Side-chain swaps in a nanobody against Flavobacterium tRNA_anti-like

Target, tRNA_anti-like from Flavobacterium: MKKSFKIGLIGLLLVAVAGYFGYRYVYHSERRDVQKEAAAFTLKALDLHQAFVANTEKANATYLEKATEVSGTVTATEGNQLILDEKVVCISQTPLTTKVGAKVTVKGRVIGYDDFLDEIKMDQCTLIP

Starting nanobody, numbered sequentially along the chain: EVQLVESGGGVVQPGRSLRLSCAASGFTLSYFATHWVRQAPGKGLEWIGNIYRNGKTNYNPSLKSLVTISRDDSTNTLYLQMNSLRAEDTAIYYCARDSYFSGYGYGPPGAGYWGKGTLVTVSS

In silico complex, binder last:
């Protein structure tokens, strides 16, 4: 076989191996139960947002992937999602029963900051009594 | 029930402008990213652009100079302004809503909510 064909086959194998480990990592992450974890942080939605705006790199290092309790006012809600203070978007695996204007605390995982929309995103969220 | 109803389509001469409307019911339009998408005869779907919850817009680069998306929150209506229409703009035009408040990515929403479309025919 030509040397370039062998290099191409090795490259394809490396992509397949990377894909397998990427798949396994995602699968392992799905076993994490954020609701059973003690919250690493408890803070207001606007304070969380301000932390990301002030220094996104530092805020990522502090909050990303952390179980976090976030309090604020519901500014939008539909089914399995709600927004706190126009700045923190919370997505749940189950319906989030609340109403616009309610003051609530949400526990979930911080998954990132979207600088285009200026929003913090959280998943695996539940309402805390 | 979530519904989207497009209107304003019809036969229009090349070079003219046309404004399409999308009346939303069953949800508050301004809480979601909403899109315009078109399908020319015998072609696939072509994403025109969207307007996000915060009012910012994003457009297909090939169409950016020809179209404008806007929203009227008081009437819960999405608009598509099209200028300098050409025969190649003949298509069924759809409005669509993302499933989540903050739509991700570029291009049309997948399994979101879609209207039935309105036909625009550009013909001399």
């Amino acid at each position: 076989m030509k040397k370039s064909f062998k290099i191409g086959l090795i490259g394809l194998l490396l992509v397949a191996v990377a894909g397998y480990f990427g798949y396994r990592y995602v699968y392992h992450s799905e076993r994490r139960d954020v609701q059973k974890e003690a919250a690493a942080f408890t803070l207001k939605a606007l304070d969380l947002h301000q932390a990301f705006v002030a220094n996104t790199e530092k805020a990522n290092a502090t909050y990303l992937e952390k179980a976090t309790e976030v309090s604020g006012t519901v500014t939008a809600t539909e089914g399995n999602q709600l927004i706190l203070d126009e700045k923190v978007v919370c997505i749940s695996q189950t319906p989030l029963t609340t109403k616009v204007g309610a003051k609530v605390t949400v526990k979930g995982r911080v998954i990132g900051y979207d600088d285009f929309l200026d929003e913090i995103k959280m998943d695996q969220c539940t309402l805390i009594p | 029930e979530v519904q989207l109803v497009e209107s304003g389509g019809g036969v229009v001469q090349p070079g003219r402008s046309l404004r399409l409307s999308c009346a939303a019911s069953g949800f508050t339009l301004s809480y979601f990213a909403t899109h315009w998408v078109r399908q020319a005869p015998g072609k696939g779907l072509e994403w025109i652009g969207n307007i996000y919850r915060n009012g910012k817009t994003n457009y297909n680069p090939s169409l950016k100079s020809l179209v404008t998306i806007s929203r009227d929150d008081s009437t819960n209506t999405l608009y598509l302004q099209m200028n300098s229409l050409r025969a190649e703009d003949t298509a069924i035009y759809y409005c669509a809503r993302d499933s989540y408040f903050s739509g991700y990515g570029y291009g049309p929403p997948g399994a979101g909510y879609w209207g039935k479309g309105t036909l625009v025919t550009v013909s001399s």

All structures and binding effects described here were computed, and none was tested by experiment.

The first mutant combined R53I and Y100N in the binder. Arg53 in CDR2 had touched target Ile83, formed salt bridges with Glu86 and Glu119, and hydrogen-bonded to the Glu86 backbone. Tyr100 in CDR3 had rested against target Gln81 and Ile91. Compared with the starting design, the pair produced far looser predicted binding. No reliable pose emerged, and neither swap could be blamed individually. The starting design remained the template, the best design so far.

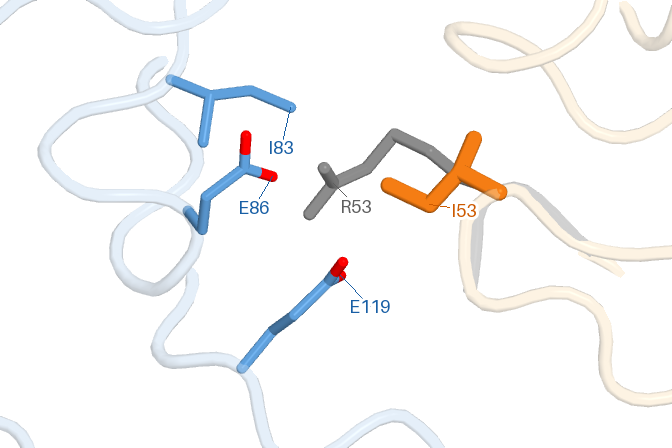
R53I is shown with the old side chain in gray, the new one in orange, and target Ile83, Glu86 and Glu119 in blue. The close-ups each come from a single predicted structure, whose polar contacts are dashed; only those that persist from model to model count as bonds in the text.

Y104S replaced a CDR3 tyrosine that lay against target Lys121. With this swap, modeled binding got better. Ser104 made no lasting target contact, so the contacts did not explain the gain. This mutant became the template.

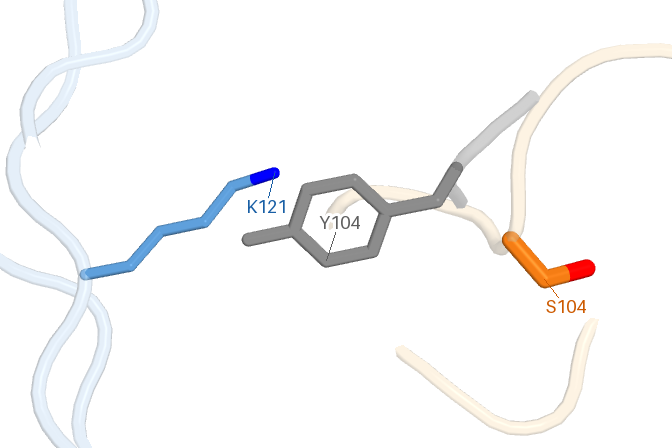
Y104S is shown beside target Lys121.

F101I changed a CDR3 residue that touched target Ala76, Thr77, Glu78, Gln81, Leu82 and Ile83, and whose backbone hydrogen-bonded to Gln81. Following the swap, the complex showed severely impaired predicted binding. The binder could not be placed with confidence, perhaps because a smaller, branched side chain could not cover this strand surface as the flat ring had. Phe101 stayed.

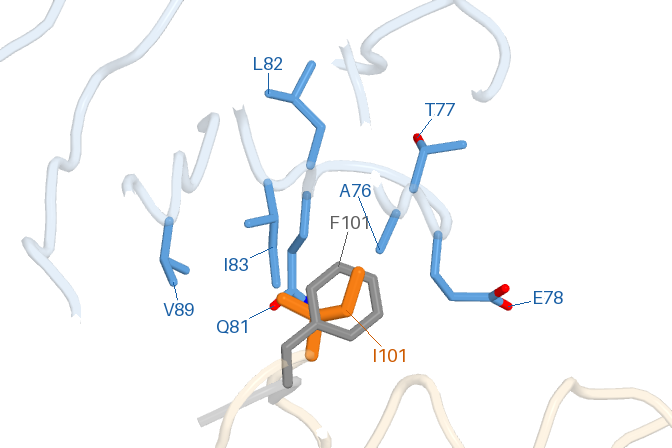
F101I is shown with target Ala76 to Glu78, Gln81 to Ile83, and Val89.

The next mutant paired F32R in CDR1 with S102W in CDR3. Phe32 had leaned on target Glu78, and Ser102 had hydrogen-bonded to target Glu119. Relative to the template, the swaps produced much looser computed binding and were dropped. There was no dependable pose. Tryptophan may have crowded a small polar site, or arginine may have replaced the ring poorly, but the effects were not separated.

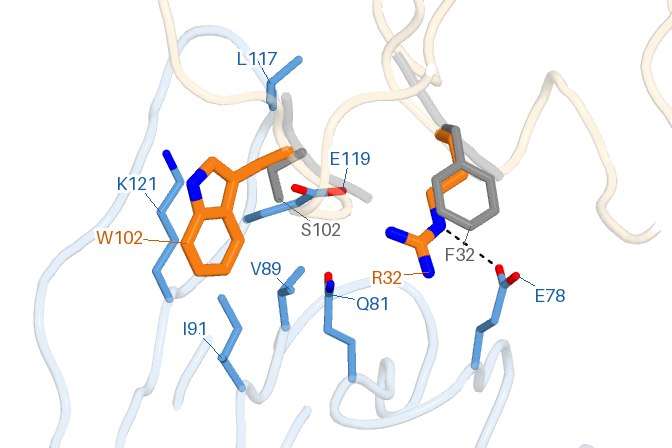
F32R and S102W are shown with target residues including Glu78, Glu119 and Lys121.

N58R altered a CDR2 asparagine that had no stable contact with the target. Here, predicted binding got better. Arg58 lay against target Phe116, probably because its longer side chain could reach this loop and set a flat, positively charged group against the aromatic ring. N58R joined Y104S in the template.

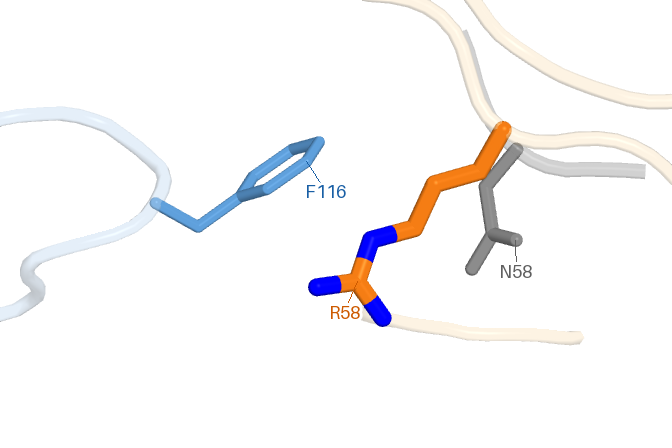
N58R is shown beside target Phe116.

F101L replaced the binder ring that spanned target Ala76 to Glu78 and Gln81 to Ile83. After this swap, the modeled complex showed impaired binding, and the template was unchanged. Leu101 kept the same partners and the backbone hydrogen bond, but binder Tyr100 lost contact with target Ile91. Leucine apparently supplied the hydrophobicity without the shape that held the neighboring residue in place.

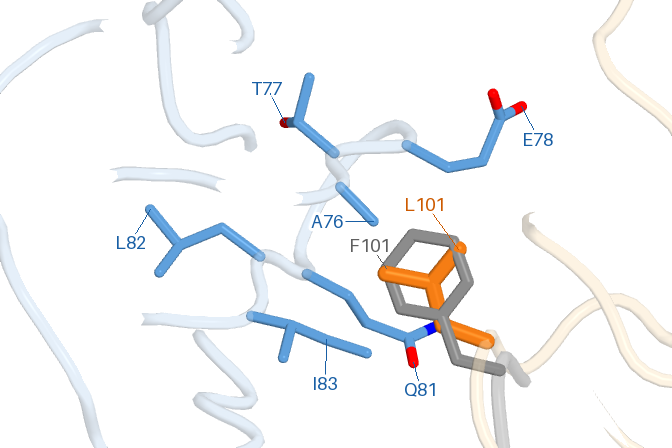
F101L is shown with target Ala76 to Glu78 and Gln81 to Ile83.

F32K put a positive charge where the binder's phenylalanine had touched target Glu78. Against the template, it produced far looser predicted binding and was discarded. Lys32 did form a salt bridge with Glu78, but the binder shifted. Its Arg53 lost the hydrogen bond to the target Glu86 backbone, and its Phe101 left target Leu82. The new charge pair seemingly could not make up for the missing ring and the disturbed contacts.

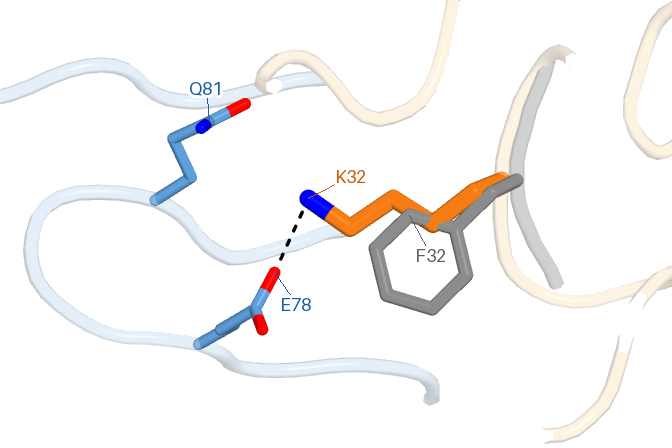
F32K is shown with target Glu78 and Gln81.

R53I was then made alone, removing the binder arginine that engaged target Ile83, Glu86 and Glu119. In this case, computed binding got much worse. No convincing pose was found. Isoleucine offered neither charge nor side-chain hydrogen bonds, which likely left the two glutamates without an important partner. Arg53 was retained.

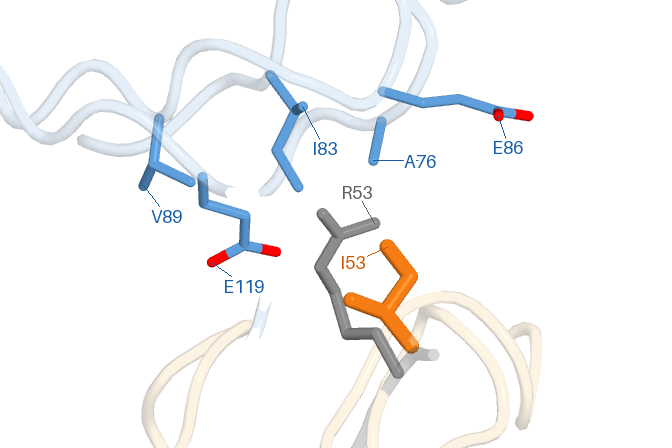
R53I is shown with target Ala76, Ile83, Glu86, Val89 and Glu119.

F101H exchanged the binder ring lying across target Ala76 to Glu78 and Gln81 to Ile83 for an imidazole. Following this swap, the complex showed greatly impaired predicted binding, so Phe101 stayed. The pose was uncertain. Histidine is aromatic but smaller and more polar, and the milder loss with leucine suggested that well-fitted hydrophobic bulk mattered more than a ring alone.

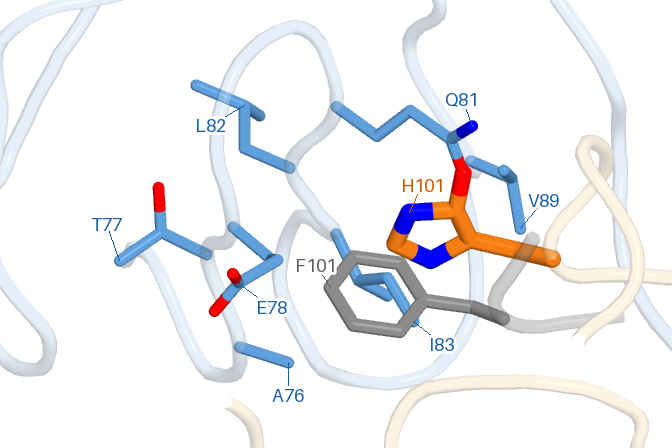
F101H is shown with target residues including Ala76, Gln81 and Ile83.

Y100P replaced the binder tyrosine that, in this template, rested on target Ile91. It produced much looser modeled binding than the template and was set aside. No trustworthy pose resulted. Proline both removed the large ring and restricted the backbone, and either change could have unsettled CDR3.

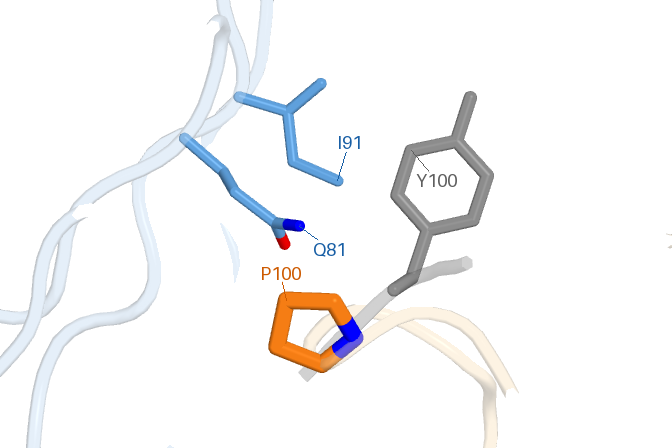
Y100P is shown with target Gln81 and Ile91.

F32N put a small amide in place of the binder ring next to target Glu78. For this mutant, predicted binding got worse, and Phe32 was kept. Asn32 held no steady contact, and binder Phe101 again lost target Leu82. Since lysine had caused the same loss, Phe32 probably helped to seat CDR3.

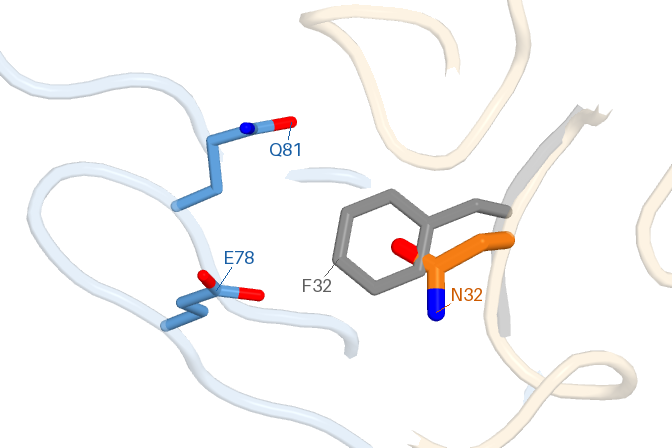
F32N is shown with target Glu78 and Gln81.

Y100S and F101S together removed the binder rings that covered target Ile91 and the patch from Ala76 to Ile83. After both swaps, the modeled complex showed severely impaired binding, and neither was kept. The binder had no well-defined placement. As the single swaps at these positions also suggested, the loop probably needed its large side chains.

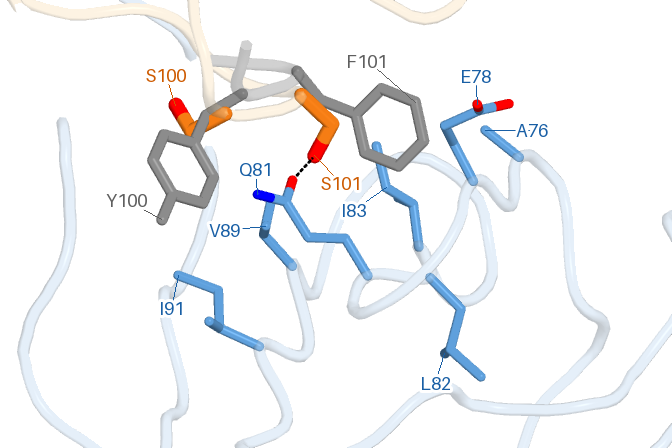
Y100S and F101S are shown with target residues including Gln81, Ile83 and Ile91.

Y31R and F32I changed adjacent CDR1 residues that had touched target Ala76 and Glu78, respectively. Compared with the template, they produced far looser predicted binding and were dropped. Arg31 gained a salt bridge with target Glu86 and a hydrogen bond to the Thr75 backbone, while Ile32 made no persistent contact. Binder Arg53 lost its bond to the Glu86 backbone, and binder Tyr100 came away from target Ile91. Competition between the arginines or loss of the Phe32 ring could have been responsible.

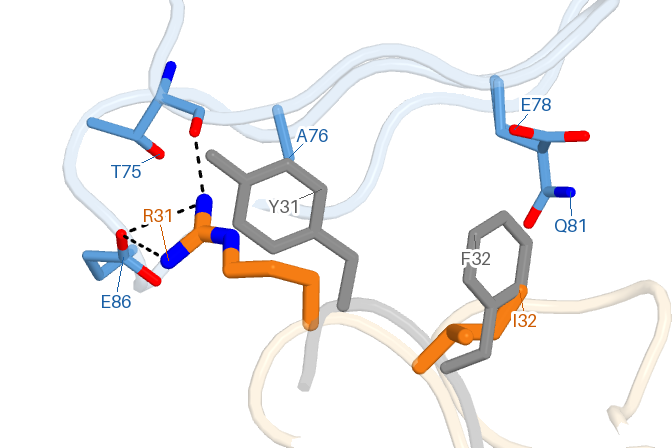
Y31R and F32I are shown with target Thr75, Ala76, Glu78, Gln81 and Glu86.

K56M was combined with Y100I. Lys56 in CDR2 had touched target Phe116 and hydrogen-bonded to its backbone, while binder Tyr100 had contacted target Ile91. With this pair, computed binding got much worse, and the template stood. The pose moved: Met56 still touched Phe116 but without the hydrogen bond, and Ile100 only grazed target Gln81. Either swap might have accounted for the decline.

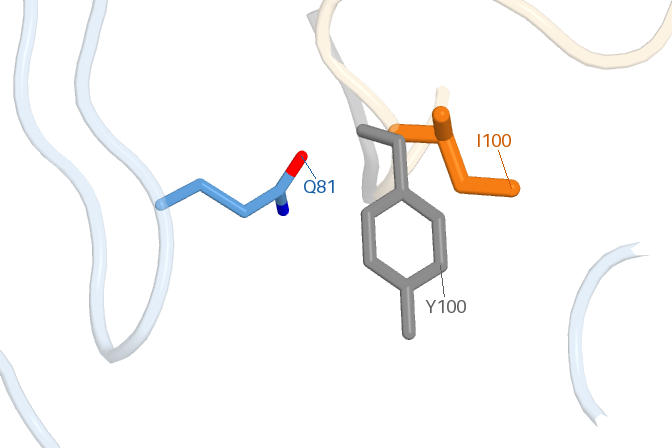
Y100I is shown beside target Gln81.

R58N and R97K replaced two binder arginines, the first lying against target Phe116 and the second forming a salt bridge with target Glu78. Following these swaps, the complex showed heavily impaired predicted binding, so both arginines stayed. Asn58 had no regular contact, and Lys97 scarcely reached Glu78. Binder Tyr31 also lost target Ala76, and binder Arg53 lost its bond to the target Glu86 backbone. Reversing the earlier gain at position 58 probably contributed, and lysine's shorter reach may have added to the cost.

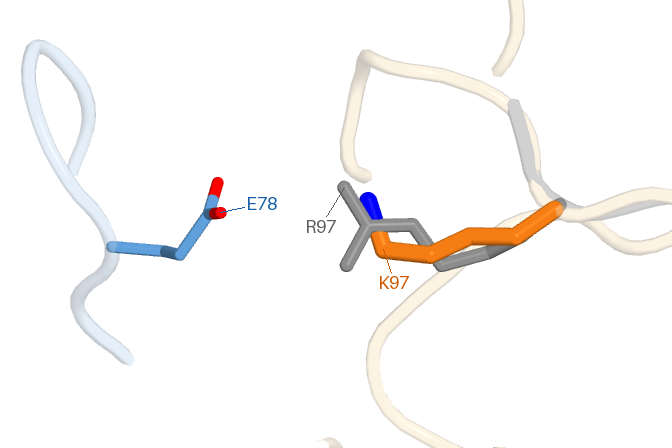
R97K is shown beside target Glu78.

Y31N was paired with S99T. Binder Tyr31 had touched target Ala76, and the backbone of Ser99 in CDR3 had hydrogen-bonded to target Gln81. Relative to the template, the swaps produced tighter predicted binding, and both were carried forward. Asn31 and Thr99 kept those same contacts, which left the gain unexplained and credited to neither swap alone.

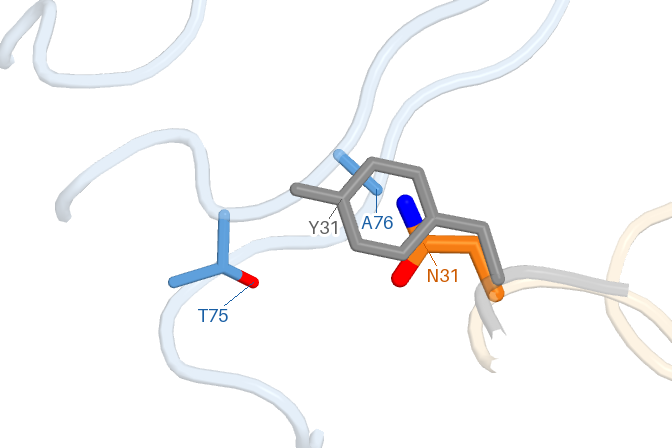
Y31N is shown with target Thr75 and Ala76.

The best design overall carried Y31N, N58R, S99T and Y104S. It was predicted to bind far better than the starting nanobody, with moderate confidence in the modeled interface.

Final sequence: EVQLVESGGGVVQPGRSLRLSCAASGFTLSNFATHWVRQAPGKGLEWIGNIYRNGKTRYNPSLKSLVTISRDDSTNTLYLQMNSLRAEDTAIYYCARDTYFSGSGYGPPGAGYWGKGTLVTVSS

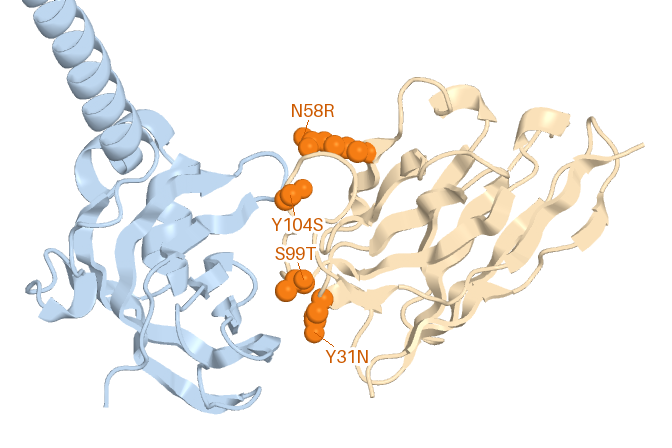
The whole final complex is shown with the target in pale blue, the binder in pale orange, and side chains that differ from the start as orange spheres.

Taken together, the predictions favored a binder with large aromatic side chains against the target's strands: Phe101 on the patch from Ala76 to Ile83, Tyr100 on Ile91, and Phe32 beside Glu78. They also favored arginines facing the target's acidic residues, with Arg53 at Glu86 and Glu119 and, less certainly, Arg97 at Glu78. Binder Arg58 suited target Phe116. The hydrogen bonds from binder Lys56 and Ser102 looked worth keeping, although those residues were changed only in double mutants. Serine was preferred to tyrosine at binder position 104, and Asn31 and Thr99 were favored as a pair. The models argued against smaller or more polar replacements for the rings at 32, 100 and 101, against a hydrophobic swap at 53, and against new CDR1 salt bridges that came at the expense of existing contacts.